# Side-chain substitutions in a minibinder against a Cytophagales PIN domain protein

The binder covered a mostly helical surface of its target, a PIN domain-containing protein from Cytophagales. Leucine, valine and aromatic side chains lay there among several arginines, giving the site both nonpolar and positively charged parts.

Target sequence: MPSRRTIRVVLDANWFISACLSRKSRRTVYYHVLRNKRIRAYYSPELIDEFDGVMSRPKFAKYIAPAQVARFRVLALLFMTKVTPAAIPATSRDAKDDYLLGICKASNADFLITGDDDLLTLGTFEQTVILSMGQFLQTLSLLE

Starting binder, 63 residues: MNYTAEELIEILKSLDPYDHDAVFAVAYQWTQKHADDEAGRHAVIEVLESFDRKSGLFDNFLA

Structure prediction before any mutation:
Amino acid sequence: MPSRRTIRVVLDANWFISACLSRKSRRTVYYHVLRNKRIRAYYSPELIDEFDGVMSRPKFAKYIAPAQVARFRVLALLFMTKVTPAAIPATSRDAKDDYLLGICKASNADFLITGDDDLLTLGTFEQTVILSMGQFLQTLSLLE
Amino acid sequence: MNYTAEELIEILKSLDPYDHDAVFAVAYQWTQKHADDEAGRHAVIEVLESFDRKSGLFDNFLA
Repeated sequence: MPSRRTIRVVLDANWFISACLSRKSRRTVYYHVLRNKRIRAYYSPELIDEFDGVMSRPKFAKYIAPAQVARFRVLALLFMTKVTPAAIPATSRDAKDDYLLGICKASNADFLITGDDDLLTLGTFEQTVILSMGQFLQTLSLLE
Repeated sequence: MNYTAEELIEILKSLDPYDHDAVFAVAYQWTQKHADDEAGRHAVIEVLESFDRKSGLFDNFLA
């Protein structure tokens, strides 16, 4: 029986920030993840807060139009499903990304897509496979 | 002011689908008030995807 199961993913905040600053990253996130009807992306308010906090930094305000950031923010929110991050055990890692693992647990995510070396070194978290966008897109092509 | 997904879809259908700023402004206002309405968001997304096929609604943000 062919798989009809939705692929559940979480993107780190850096992918959304990169999408604001790079047309290539924006097109990757939109066409391969957000618009892909086989994929359900999840977020939490903490993810949005990290995005908003970064994009408010003075060094970004002079390189990107606020209207463009706002439109991308709306676009992402329209396609994603909100969850409350589950509590996770403390680890020896930098705890600033623990909310991402909490989203993964709460959403039963299949993949966490990140470029963060600390998360990539972890490799897996419960049933969630942690991988780069390039690795994810290769995996997605094999599952289709 | 507080629209259901069905009312929002009617408003979207009344807009010029090539006025992408107006379409996104209306969708943004709704999203801020209905973040938890998953079924409503899916219905709205289907309409926006049809607008994307007609007018390139999302491609202007990605150009």

Every complex described here was modeled, and every outcome was a prediction drawn from those models, not a measurement. Each variant carried one substitution in the binder and was compared with the current lead, meaning the best design up to that point, initially the starting binder.

## F to W at position 58

F58, in the binder's fourth helix, rested against target L75. The calculation was essentially indifferent to tryptophan here, so the starting design remained the lead. The larger ring kept L75 and also reached target Y30, while binder A63 gained a backbone hydrogen bond to target R26. Added contacts alone did not make a better design.

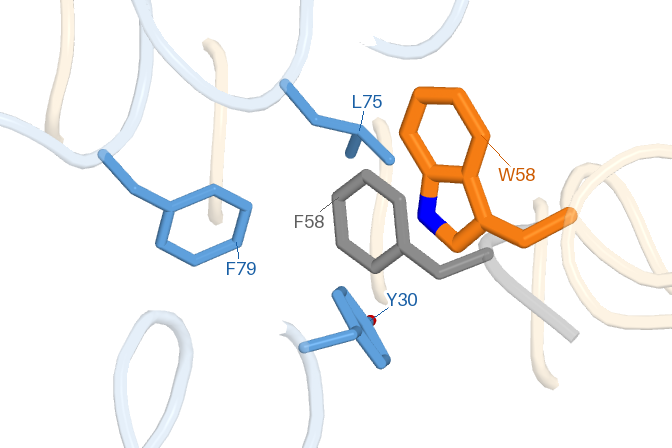
F to W at position 58, with the old side chain in gray, the new one in orange, and target Y30, L75 and F79 in blue. The close-ups each come from a single predicted structure, whose polar contacts are dashed; some don't hold up in repeat predictions, and the text doesn't count them.

## F to W at position 24

In the binder's second helix, F24 lay against target V74. Tryptophan was strongly favored by the calculation, and this variant became the current lead.

W24 touched target R71 as well as V74, and the binder shifted, bringing its W30, R41 and V44 against target L78. The broad indole ring probably suited the long arginine side chain, though some of the benefit may have come from the new pose.

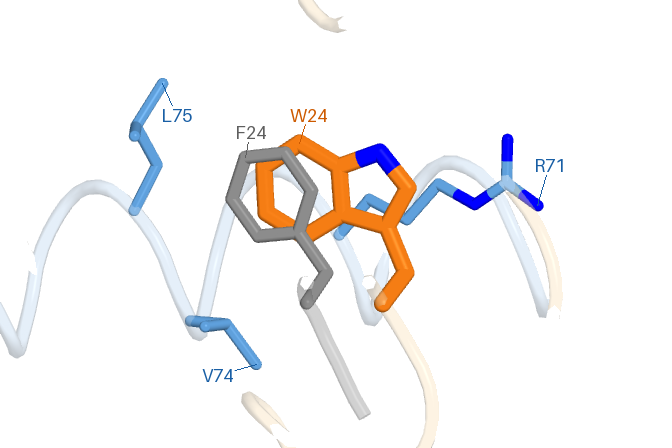
F to W at position 24, beside target R71, V74 and L75.

## T to L at position 31

Binder T31, farther along the second helix, contacted target L77. The calculation disfavored leucine, and threonine was kept. L31 reached target V74, L77 and L78, but binder W30 lost L78 and binder D36 lost its salt bridge to target K82. The bigger side chain may have gained its contacts at its neighbors' expense.

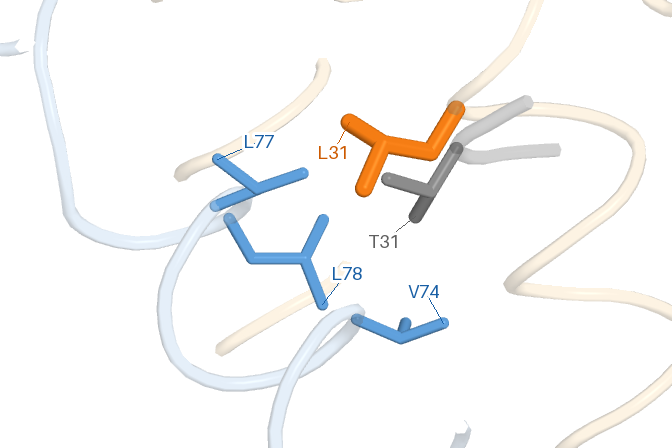
T to L at position 31, with target V74, L77 and L78.

## A to F at position 27

A27, in the binder's second helix, only grazed target V74. Phenylalanine in its place was heavily disfavored. The ring met target L75 and L78, but binder D36 lost target K82, binder R41 lost its hydrogen bond to target M80, and binder V44 left L78. Alanine's small size probably let the surfaces sit close together.

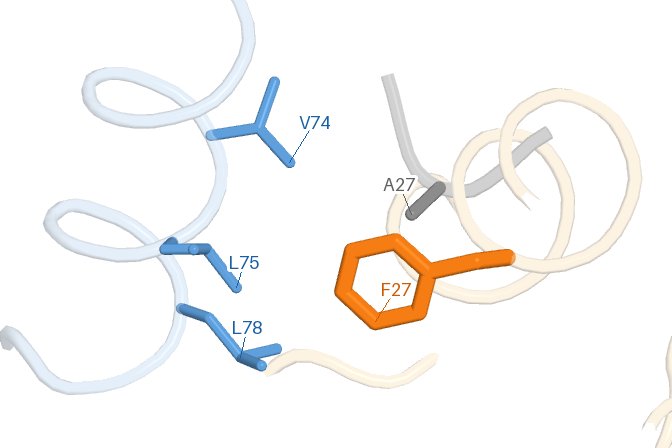
A to F at position 27, near target V74, L75 and L78.

## Y to V at position 28

The next binder residue, Y28, covered target A70 and V74. The calculation strongly disfavored valine. V28 retained only V74, and binder W30 and V44 came away from target L78, although binder R41 gained a hydrogen bond to the backbone of target L77. Valine was apparently too short to span the surface beneath the tyrosine ring.

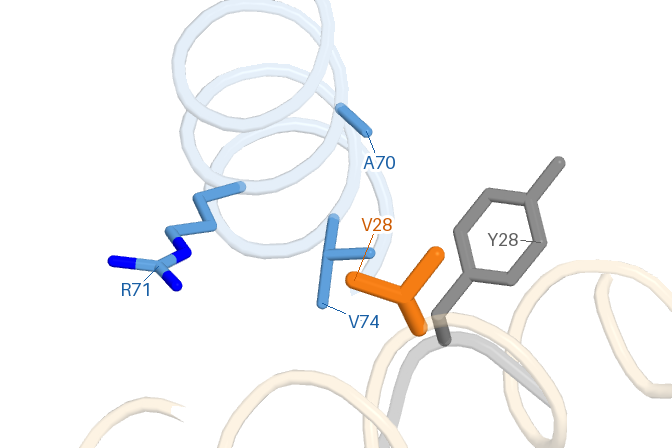
Y to V at position 28, with target A70, R71 and V74.

## R to F at position 41

From the binder's third helix, R41 hydrogen-bonded to the target backbone at L78 and M80 and also leaned on L78. Phenylalanine was disfavored by a wide margin. It still touched L78 but could form neither hydrogen bond. Binder E38 also lost its salt bridge to target R40, and binder L62 its backbone hydrogen bond to target R27, suggesting that the rigid ring disturbed the wider fit.

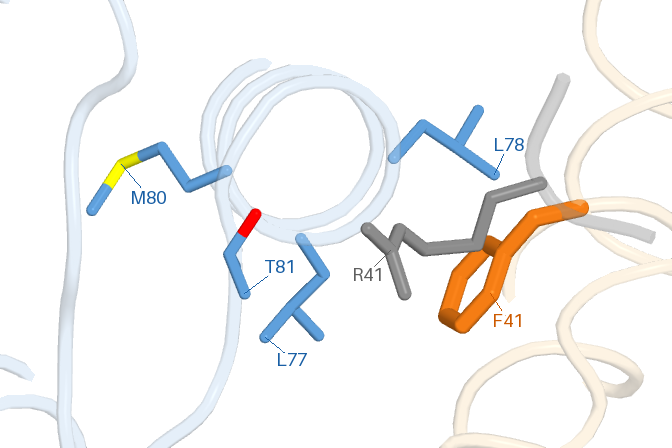
R to F at position 41, alongside target L77, L78, M80 and T81.

## I to V at position 45

I45, also in the binder's third helix, nestled against target L78 and F79. Shortening it to valine was strongly disfavored by the calculation. V45 touched the same residues, and binder F61 gained target R71, so the contacts did not explain the result. The missing carbon may have left the packing looser.

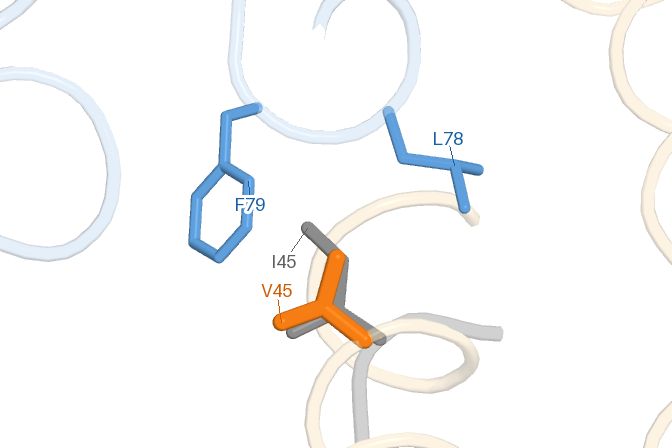
I to V at position 45, with target L78 and F79.

## I to F at position 45

Another variant put phenylalanine where binder I45 met target L78 and F79. The calculation sharply disfavored it, and isoleucine stayed. The complex could not be modeled reliably, leaving no new contacts to interpret. Together with the valine result, this suggested a site sensitive to size and shape as well as hydrophobicity.

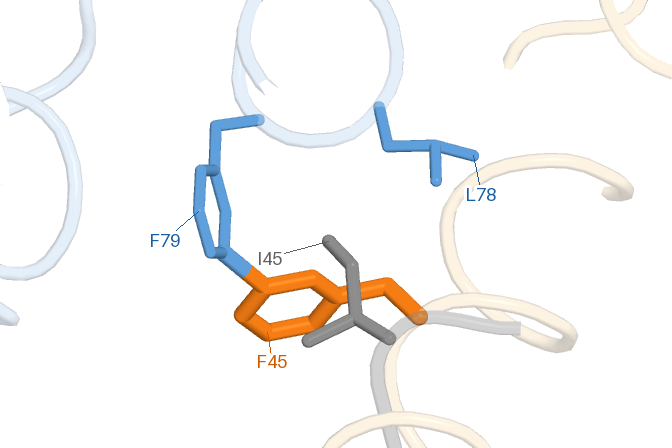
I to F at position 45, with target L78 and F79.

## W to Q at position 24

Binder W24, lying across target R71 and V74, was exchanged for glutamine. This variant was strongly disfavored. No dependable placement of the binder emerged, possibly because a flexible polar side chain could not replace the ring's broad packing surface.

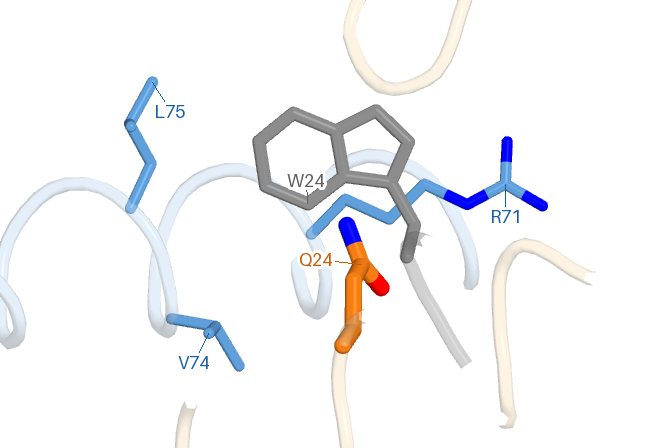
W to Q at position 24, shown with target R71, V74 and L75.

## F to S at position 61

In the binder's fourth helix, F61 touched target R26 and L75 and made a backbone hydrogen bond to R26. The calculation heavily disfavored serine. S61 preserved the hydrogen bond and contacted target R71, while the backbone bond of binder L62 moved from target R27 to R26. Losing the aromatic packing against R26 and L75 was the likely cost.

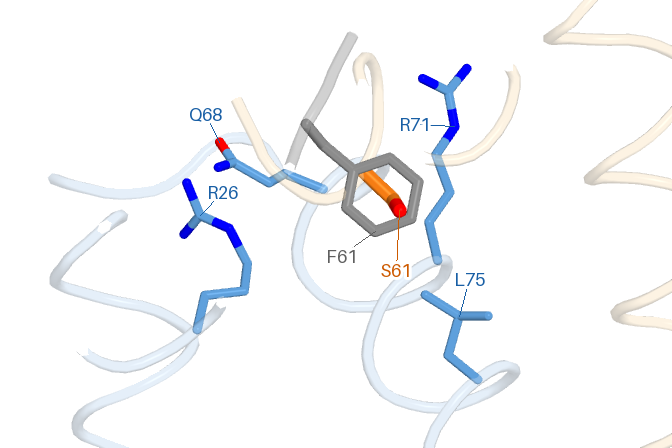
F to S at position 61, among target R26, Q68, R71 and L75.

## R to S at position 41

Serine replaced binder R41, which touched target L78 and hydrogen-bonded to the backbone of L78 and M80. The substitution was neither favored nor disfavored, and the current lead kept arginine. S41 scarcely reached L78, and the salt bridge from binder D36 to target K82 disappeared. Arginine's hydrogen bonds thus seemed dispensable, pointing to ring shape or hydrophobicity as phenylalanine's problem here.

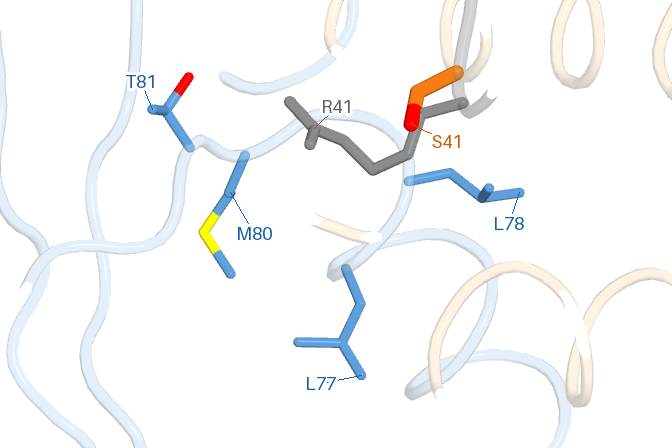
R to S at position 41, with target L77, L78, M80 and T81.

## W to F at position 30

W30, in the binder's second helix, pressed against target L78. The calculation favored phenylalanine, which joined W24 in the current lead.

F30 only brushed L78. Elsewhere, binder F61 gained contact with target R71, and binder D36 lost its salt bridge to target K82. These contacts offered no clear explanation, though a smaller ring may have let the helices settle more comfortably.

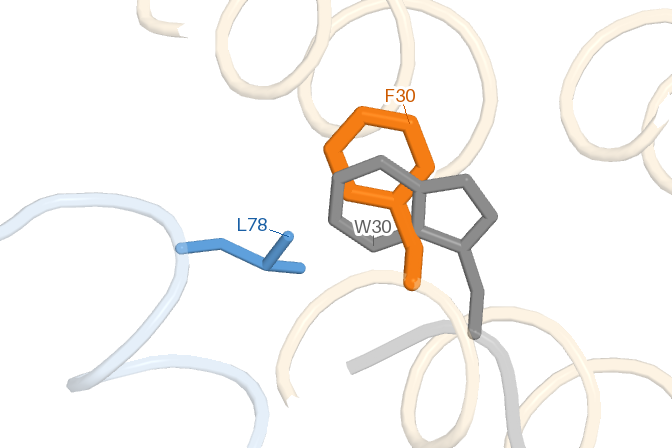
W to F at position 30, next to target L78.

## W to T at position 24

In the current lead, binder W24 contacted target R71, V74 and L75. Threonine was disfavored by a large margin. T24 held only R71, binder R41 stopped packing against target L78, and binder F61 and L62 lost backbone hydrogen bonds to target R26 and R27, with F61 bonding to target Q68 instead. Removing the ring appeared to unsettle even distant contacts.

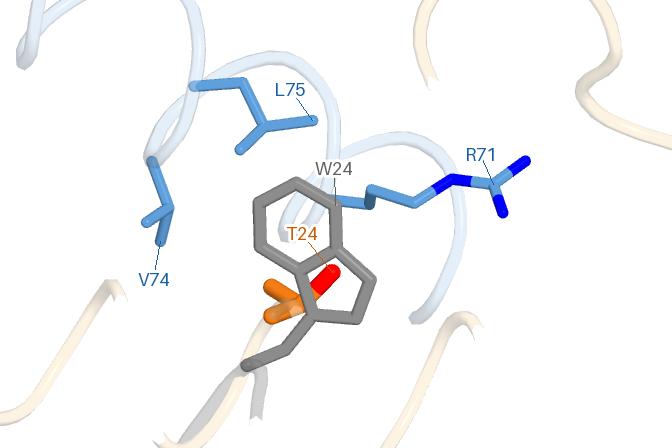
W to T at position 24, near target R71, V74 and L75.

## F to I at position 58

Binder F58, still resting on target L75, was changed to isoleucine. This substitution was favored by the calculation and carried forward with W24 and F30.

I58 touched target Y30 and L75. Binder Y28 gained target A70, binder F30 gained target L78, and binder Q32 hydrogen-bonded to target R73. The salt bridge from binder E49 to target R35 was lost, as were the backbone bonds from binder F61 and L62 to target R26 and R27. Tryptophan had also reached Y30, without benefit in the starting design, so isoleucine's compact shape was the likelier advantage.

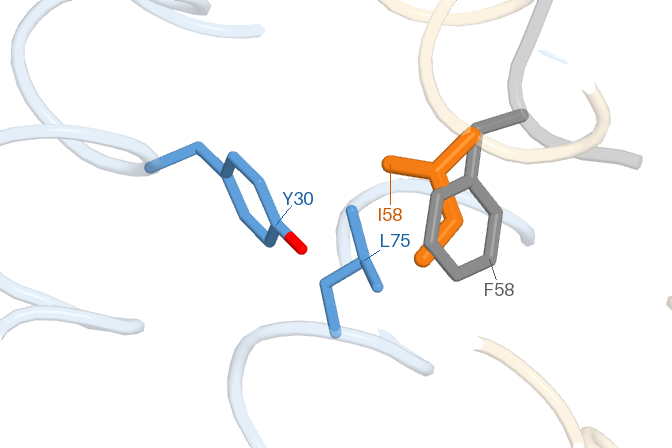
F to I at position 58, with target Y30 and L75.

## D to S at position 37

D37 sat in a binder loop and made no lasting contact with the target. The calculation showed no real preference between it and serine, so aspartate remained. S37 did not engage the target either, which probably explained the lack of effect.

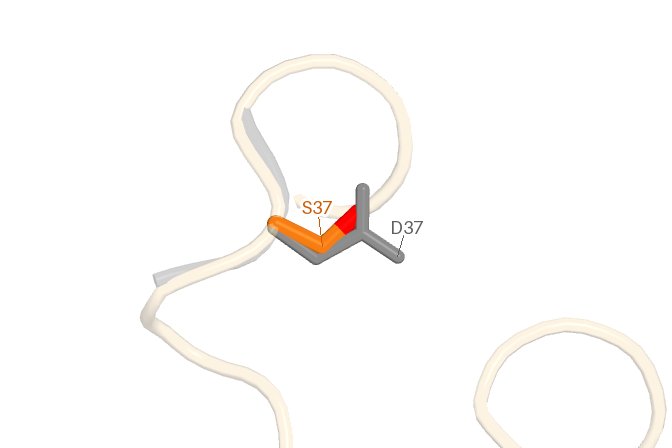
D to S at position 37, with no target residue near enough to draw.

## L to W at position 62

Near the end of the binder's fourth helix, L62 lay against target R26, Y30 and Y31 and formed a backbone hydrogen bond to R26. Tryptophan was disfavored. It traded Y31 for target F72 and L75, and binder E49 regained target R35, but binder Y28, F30 and Q32 lost the contacts gained with I58. Accommodating the large ring may have displaced the second helix.

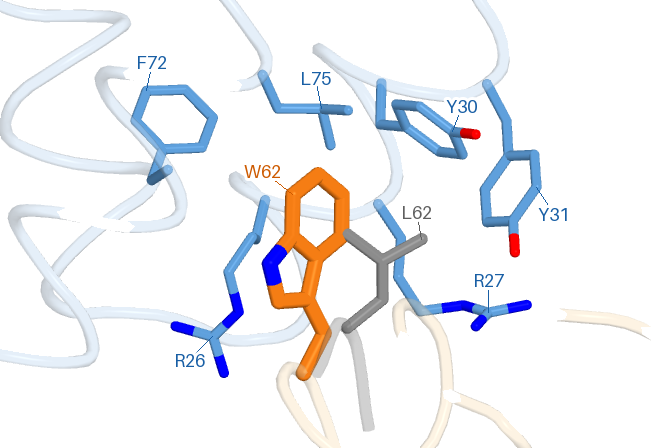
L to W at position 62, among target R26, R27, Y30, Y31, F72 and L75.

## R to K at position 41

Lysine took the place of binder R41, which still engaged target L78 and M80. The calculation rated the two designs about equally, leaving the current lead unchanged. K41 touched L78 and hydrogen-bonded to the target backbone at L77 and M80, consistent with one long, positively charged side chain standing in for another.

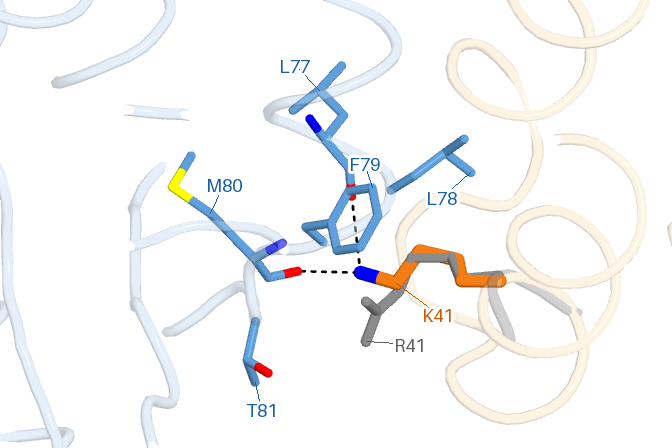
R to K at position 41, beside target L77, L78, F79, M80 and T81.

## W to N at position 24

Binder W24, spanning target R71, V74 and L75, was replaced by asparagine. The calculation strongly disfavored the variant. N24 kept only R71, binder T31 lost target V74, and binder F61 stopped packing against target R26 and Q68. A new backbone bond from F61 to Q68 and contact between binder L62 and target L75 did not compensate. Like threonine, asparagine seemed too small and polar to cover this patch.

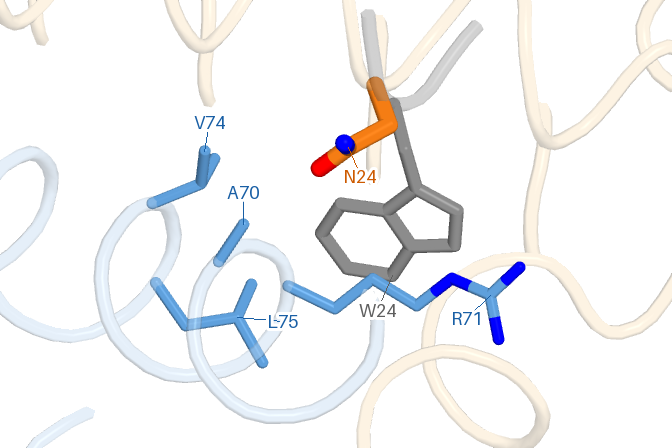
W to N at position 24, with target A70, R71, V74 and L75.

## The design with W24, F30 and I58

The best design combined F to W at position 24, W to F at position 30 and F to I at position 58. The calculation strongly favored it over the starting binder, and its interface was predicted with confidence.

Final binder: MNYTAEELIEILKSLDPYDHDAVWAVAYQFTQKHADDEAGRHAVIEVLESFDRKSGLIDNFLA

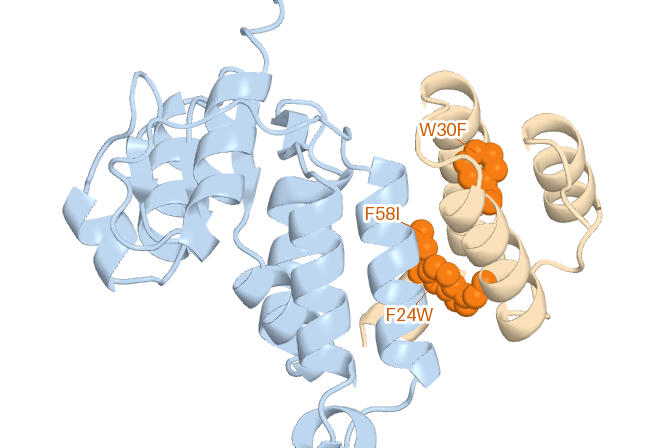
The whole final complex, with the target in pale blue, the binder in pale orange, and side chains that differ from the start as orange spheres.

## What the predictions favored against this target

The predictions favored closely fitted nonpolar packing around target V74, L75, L78 and F79. On the binder, that meant large aromatic side chains at W24, Y28 and F61, and branched aliphatic ones at I45 and I58. Smaller replacements at positions 24, 28, 45 and 61 were all strongly disfavored.

Extra bulk was best avoided at binder positions 27, 30, 31, 45 and 62, where alanine, phenylalanine, threonine, isoleucine and leucine, respectively, were preferred to the larger alternatives. Several of those alternatives touched more of the target while costing contacts elsewhere.

Polar contacts accompanied this core in the final model, including salt bridges from binder D21, D36 and D59 to target R71, K82 and R27, respectively, though no variant isolated their value. Binder position 41 accepted arginine, lysine or serine but not phenylalanine. Overall, the predictions favored keeping that position polar, laying a broad ring across target R71 and V74, and filling the space around target L75 and L78 without crowding it.